# Side-chain recognition between a minibinder and a Rothia protein

The target was the glyoxalase/fosfomycin resistance/dioxygenase domain-containing protein from Rothia.

Target sequence: MAQMNVYLSNHHGTTREAFDFYEKLFGAQRDGLIRYRDMADALKSAGMYKEEWGEKIAHTAIKFDNMTLMGSDVMNEEAPEGAPASFLVYSADSVPDADRVFAALSEGGTVLYPLEMQVWEAYDRCCIDRFGTAWEVMYEGQNL

Starting minibinder: MSNEEIEKLIRALLEVLRKKMSSSDTRSFLLNFGLNISGGNPAEQARLVSAVLRLHEEDQRRRR

The predicted pose of the binder on its target:
């Protein structure tokens, strides 16, 4: 069955508060909570770690029966012009379904990860649609 | 950031996150992270997304 998942980018540093609220409101099951301090060494090696970001949320999720809502606090305090506010994941039922959906989403948009760059058993493509929404279209089927 | 620096960062993040969350969640995090640090520049977005997905796929194949 095809699924829609969502990744929320929080530009106000309030992901923990928001997801605590969503979890309670919807009765959804929390799935993980990763802080930027949990990846500090990797970020420091790239010159990207700020101590004031240690307690900010790098990743958390809540799971519903038919979707996953994910979120993170954006490290860049200046929301870059044109940066997507949300990131959507469409998990297709089949490769033909994935092809159909990606063709529609990418029309008039920008393809970020074309199919010919993949060596795999699964389908995974990315685009920004003509409305500025970022998409991953994927299919995780069994492979030969 | 240079291509080399980006790849080094993504590999380091993959190592840290492998033990903390699922492969699917790791891919989603790295995609979101890459999109947010690339700004609104489509060429930078494509470069970062391609690196994330390629390196994540390599990491998955290494663990099979």
């Amino acid at each position: 069955m095809a699924q829609m998942n969502v990744y929320l980018s929080n530009h106000h540093g309030t992901t923990r508060e928001a997801f605590d609220f969503y979890e309670k409101l919807f009765g959804a099951q929390r799935d993980g909570l990763i802080r930027y301090r949990d990846m500090a060494d990797a970020l420091k090696s790239a010159g990207m770690y700020k101590e004031e970001w240690g307690e900010k949320i790098a990743h958390t999720a809540i799971k519903f029966d038919n979707m996953t809502l994910m979120g993170s606090d954006v490290m860049n305090e200046e929301a870059p012009e044109g940066a997507p506010a949300s990131f959507l994941v469409y998990s297709a039922d089949s490769v033909p379904d994935a092809d159909r959906v990606f063709a529609a989403l990418s029309e008039g948009g920008t393809v970020l990860y074309p199919l010919e760059m993949q060596v795999w058993e699964a389908y995974d493509r990315c685009c920004i649609d003509r409305f500025g929404t970022a998409w991953e279209v994927m299919y995780e089927g069994q492979n030969l | 950031m240079s291509n080399e620096e980006i790849e080094k960062l993504i590999r380091a993040l993959l190592e840290v996150l492998r033990k903390k969350m699922s492969s699917s969640d790791t891919r989603s995090f790295l995609l979101n992270f890459g999109l947010n640090i690339s700004g609104g520049n489509p060429a930078e977005q494509a470069r970062l997304v391609s690196a994330v997905l390629r390196l994540h796929e390599e990491d998955q194949r290494r663990r099979r």

All structures and binding outcomes here are predictions drawn from computed models, not measurements.

## 1. V16->I

V16, in the binder's first helix, rested against target M39. Mutation to isoleucine was predicted to be tolerated, without advantage, and was not kept. I16 still met M39, and binder L9 gained contact with target A42, but the extra methyl group apparently added little.

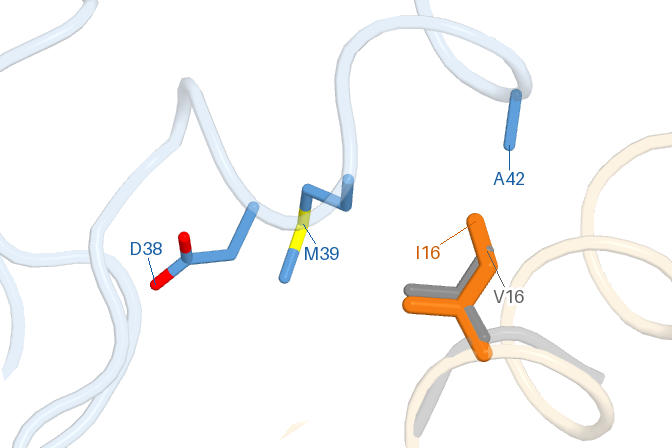
V16->I beside target D38, M39 and A42, with the old side chain gray, the new one orange and target residues blue. Only one of the repeated predictions is pictured each time, with dashes for its possible hydrogen bonds; only those that persist from model to model count as bonds in the text.

## 2. K20->R

Binder K20, also in helix 1, lay against target I34. Arginine was expected neither to help nor to hurt, so lysine stayed. R20 kept I34 and added a salt bridge to target D38, whose benefit may have been offset by the cost of desolvating both charges.

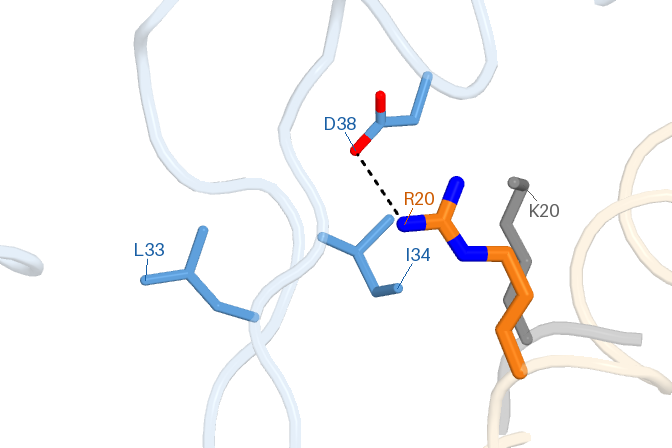
K20->R with target L33, I34 and D38.

## 3. N36->Q

In helix 2, binder N36 hydrogen-bonded to target S9 and touched V74. Glutamine was predicted to boost binding and entered the parent sequence. Q36 retained the S9 bond and traded the V74 contact for a hydrogen bond to the backbone of target P84. One more methylene probably let the amide span both partners.

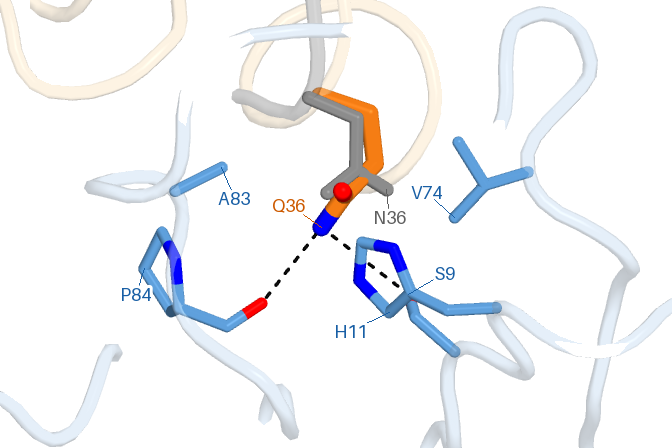
N36->Q among target S9, H11, V74, A83 and P84.

## 4. L9->I

Binder L9, in helix 1, contacted target L43 and A46. Its isomer isoleucine was predicted to diminish binding and was dropped. I9 touched the same two residues, so the contacts did not explain the loss.

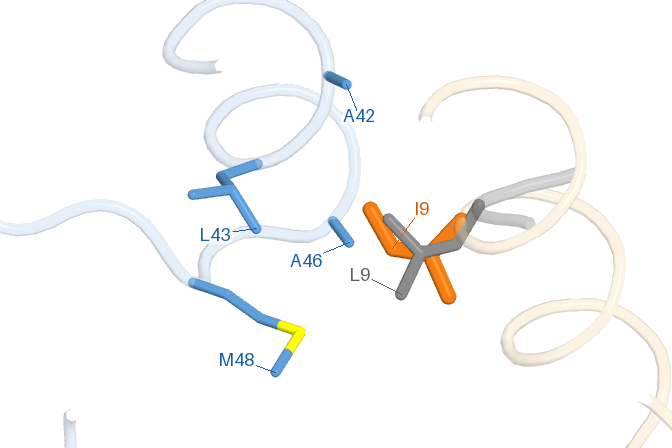
L9->I near target A42, L43, A46 and M48.

## 5. R27->Y, Q45->R and R61->M

Binder R27, in helix 2, formed salt bridges with target D124, E136 and E140. In helix 3, Q45 touched target L112, while R61 had no consistent partner. The triple mutation was predicted to be severely damaging and was discarded. The binder could no longer be placed reliably. Removing the positive charge from an acidic cluster was a plausible cause, although no variant isolated it.

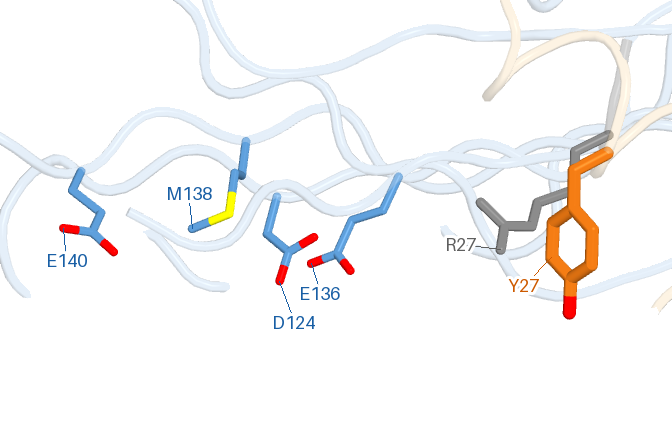
R27->Y with target D124, E136, M138 and E140.

## 6. S28->I

The binder's small S28, in helix 2, sat against target Y7 and M70. Isoleucine was expected to hurt greatly, and serine remained. The model gave no dependable binding arrangement. A nonpolar side chain branching close to the backbone may have fitted this site poorly.

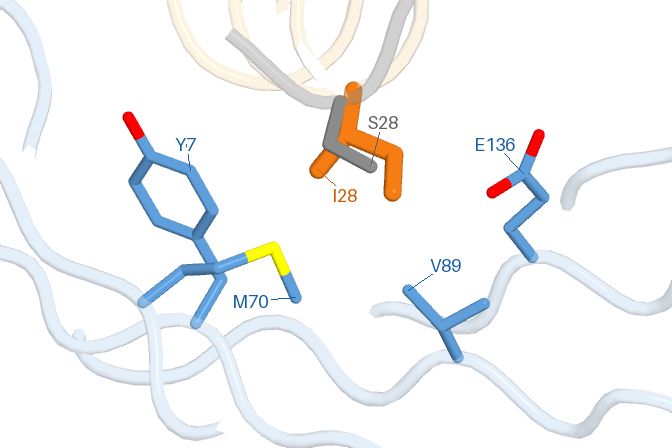
S28->I among target Y7, M70, V89 and E136.

## 7. L31->I

Binder L31, a turn further along helix 2, leaned on target F87 and E136. Isoleucine was predicted to be advantageous and joined Q36 in the parent sequence. Its partners were unchanged, leaving the gain unexplained, though its shape may have matched the target's strand surface better.

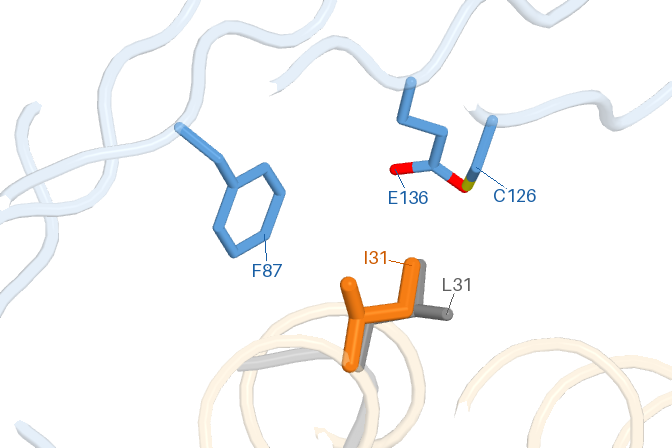
L31->I beside target F87, C126 and E136.

## 8. K19->D

K19, in binder helix 1, made no lasting contact with the target. Reversing its charge was predicted to be tolerated, and the parent sequence stood. D19 also lacked a partner, which probably accounted for the indifference, although binder L17 picked up a contact with target M39.

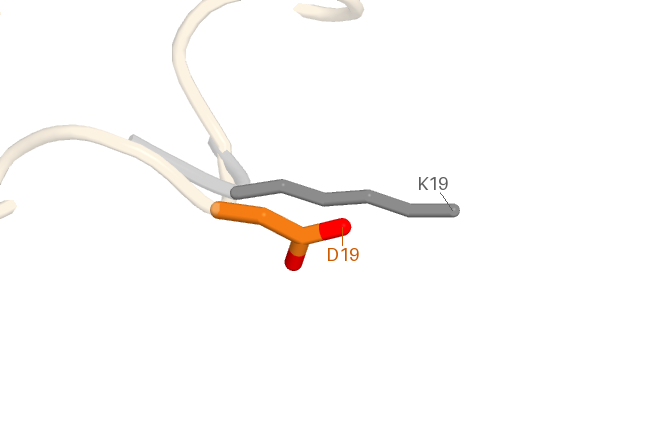
K19->D, with no target residue close enough to draw.

## 9. E57->R

Binder E57, in helix 3, only grazed target Y113 and A122. Arginine was expected to leave binding about the same and was not adopted. R57 also brushed target E121 and D124, apparently too lightly to profit from their opposite charge.

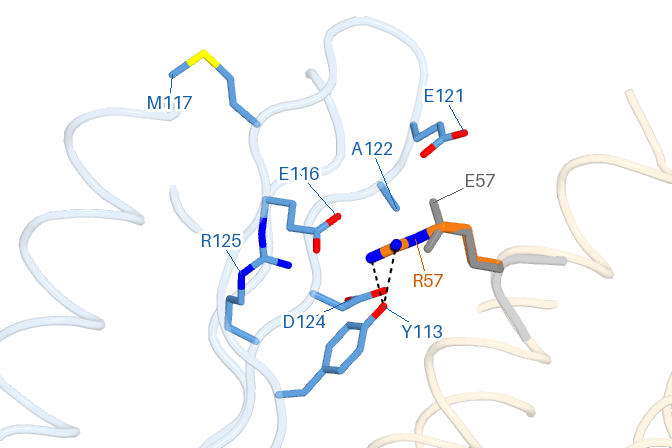
E57->R near target Y113, E121, A122 and D124.

## 10. L13->Y, I31->R and I37->M

Binder L13, in helix 1, touched target M39 and A42. In helix 2, I31 met target F87 and E136, and I37 met target M48. Replacing all three was predicted to diminish binding sharply, and the variant was set aside. No trustworthy model of the complex emerged. Burying a charge beside F87 or crowding M39 could have been responsible, but the effects were inseparable.

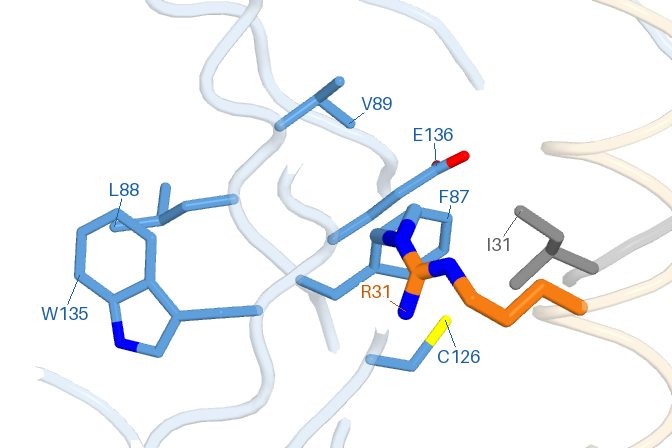
I31->R among target F87, V89, C126 and E136.

## 11. L13->Q, F29->M and N32->F

Binder L13 lay on target M39 and A42, and F29, in helix 2, on target Y36, M39, A58 and H59. Binder N32 touched target Y7 and F87 and hydrogen-bonded to S9 and S72. Together the mutations were expected to hurt, and none was retained.

Q13 lost target A42, and M29 exchanged target Y36 for Y7. F32 spread onto target V74 and P84 but could not make asparagine's hydrogen bonds. Broader contact may have failed to repay the lost polar pairing, though any of the three could have contributed.

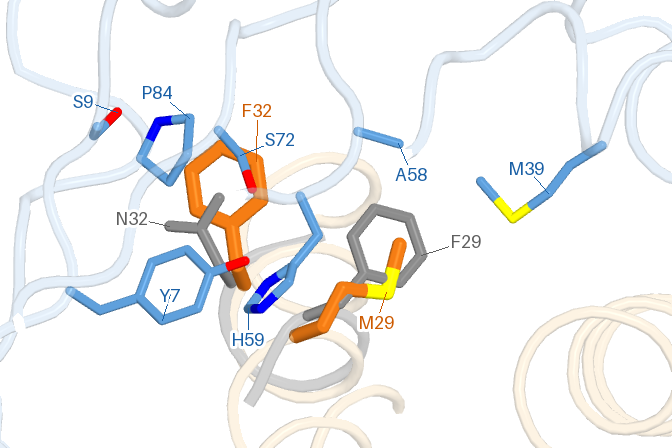
N32->F and F29->M with target Y7, S9, M39, A58, H59, S72 and P84.

## 12. Q36->I, S50->F and L53->V

In the model of the current parent sequence, binder Q36 touched target V74 without its earlier hydrogen bonds. In helix 3, S50 met target Y113, and L53 met Y113 and D124. The combination was predicted to be highly damaging and was abandoned.

I36 kept V74, F50 extended to target P114 and M117, and V53 lost D124. The missing amide, the bulky ring or the shorter reach might each have mattered.

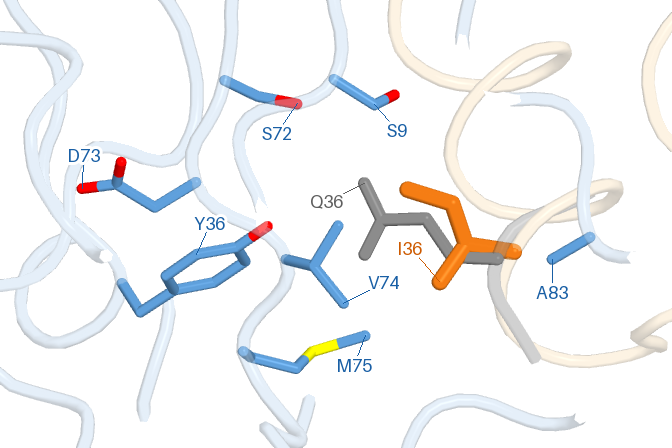
Q36->I near target S9, S72, V74, M75 and A83.

## 13. A46->R

The binder's A46, in helix 3, rested on target L112. Arginine was predicted to be tolerated but no better, so alanine stayed. R46 preserved that contact and hydrogen-bonded to the backbone of target V111. Ordering a long, flexible side chain may have cancelled the benefit.

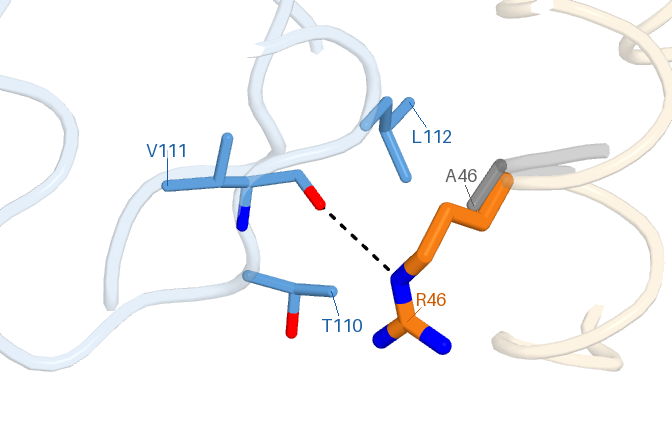
Binder A46->R beside target T110, V111 and L112.

## 14. M21->L

M21, in the loop between the binder's first two helices, contacted target I34 and H59. Leucine was expected to make little difference and was not carried forward. L21 kept both partners, suggesting that either nonpolar side chain sufficed, while binder D25 gained a hydrogen bond to H59.

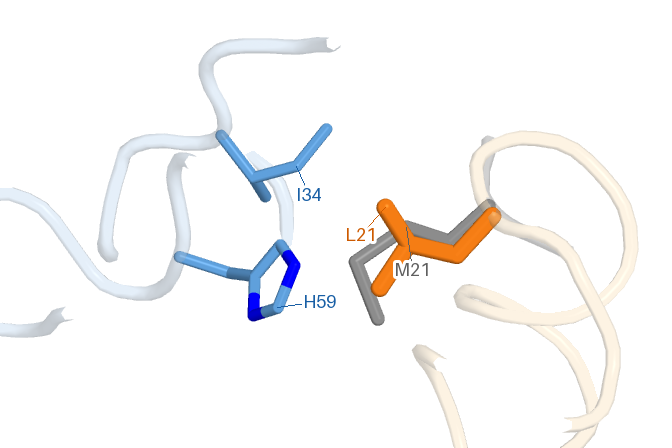
M21->L with target I34 and H59.

## 15. Q36->Y

Binder Q36, lying against target V74, was next mutated alone. Tyrosine was predicted to diminish binding greatly, and glutamine remained. The new residue touched V74 and hydrogen-bonded to target S9, so the contacts offered no clear explanation. A rigid ring may have suited this space less well than a flexible amide.

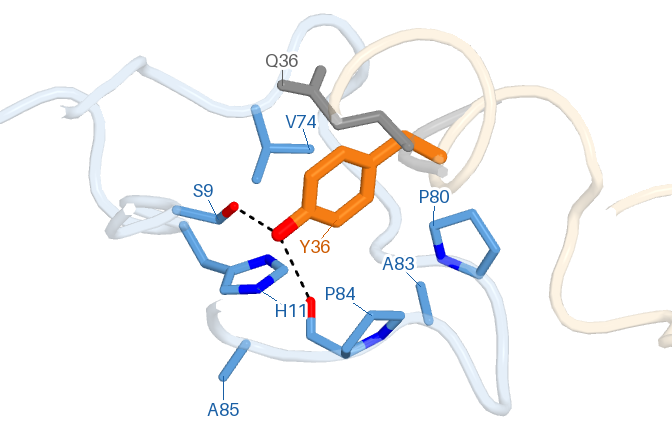
Q36->Y among target S9, H11, V74, P80, A83, P84 and A85.

## 16. E4->D, S28->N and P42->R

Binder E4, in helix 1, had no regular partner. S28 contacted target Y7 and M70, and P42, early in helix 3, skimmed target T110 and L112. The variant was predicted to boost binding, and all three mutations passed into the parent sequence.

D4 stayed unengaged, N28 added target F87 to serine's contacts, and R42 settled against target T110 and I128. Elsewhere, binder L35 lost target F87 and binder S50 lost target Y113. Fuller packing at 28 or 42 was a likely source of the gain, but neither could be credited alone.

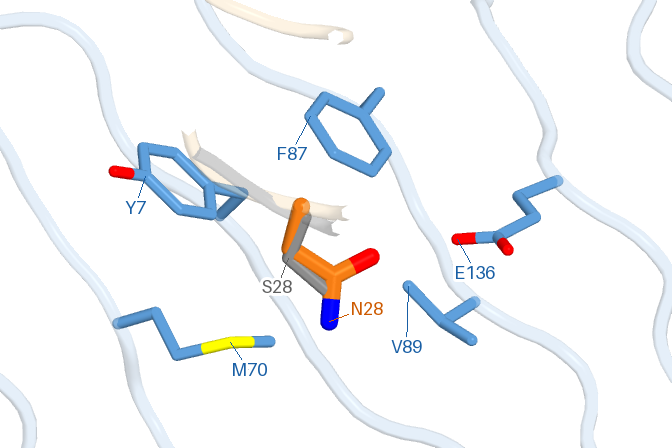
S28->N among target Y7, M70, F87, V89 and E136.

## 17. A46->P

Binder A46 still lay against target L112. Proline was expected to hurt severely and was rejected. P46 touched target T110 as well as L112, but binder R27, F29 and F33 lost target M138, H59 and Y36, respectively. Lacking a backbone amide hydrogen, proline probably distorted helix 3 and shifted the neighbouring helix.

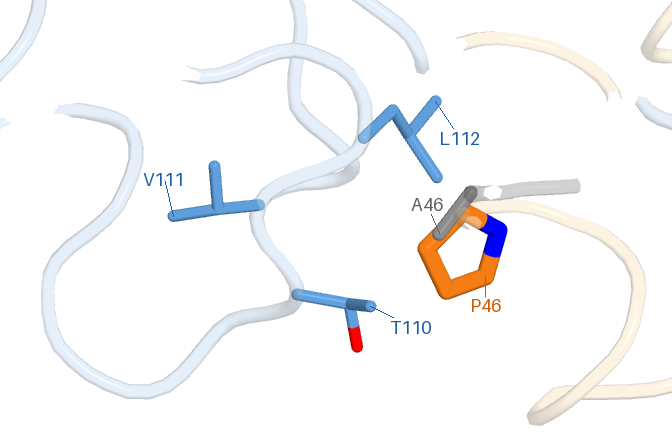
Binder A46->P beside target T110, V111 and L112.

## The final design and what the target wants

The best design carried E4->D, S28->N, L31->I, N36->Q and P42->R, and was predicted to bind far better than the starting minibinder.

Final sequence: MSNDEIEKLIRALLEVLRKKMSSSDTRNFLINFGLQISGGNRAEQARLVSAVLRLHEEDQRRRR

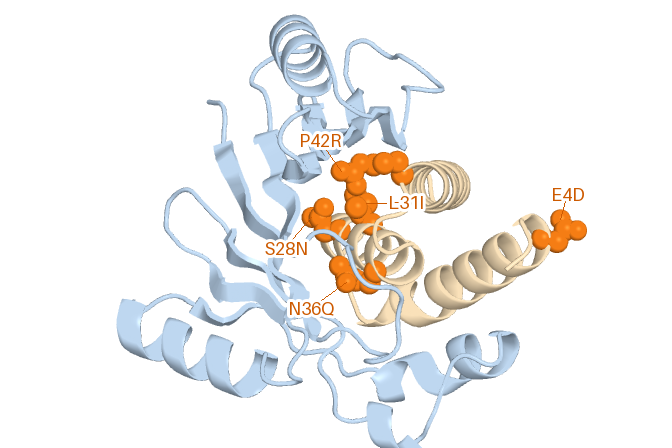
The final complex, with the target pale blue, the binder pale orange and side chains that differ from the start as orange spheres.

The predictions favored a chemically mixed helix 2 at the heart of the interface. It offered positive R27 to target D124, E136 and E140, the amide of N32 to target S9 and S72, and the longer amide of Q36 to target S9 and the P84 backbone. Isoleucine was preferred to leucine at binder position 31, against target F87, and a compact polar residue suited position 28.

Nonpolar side chains flanked this centre. Binder L9, L13, V16, L17, F29 and F33 covered the target helix around M39 and L43, while binder A46, V49 and L53 covered target L112 and Y113. Binder R42 extended that edge to target T110 and I128.

The predictions disfavored isoleucine at binder positions 9 and 28, tyrosine at 36 and proline at 46. They also went against combinations that removed R27 or N32, put a charge at 31, or replaced Q36, S50 and L53 together. An added salt bridge or hydrogen bond at the margins brought no expected gain by itself.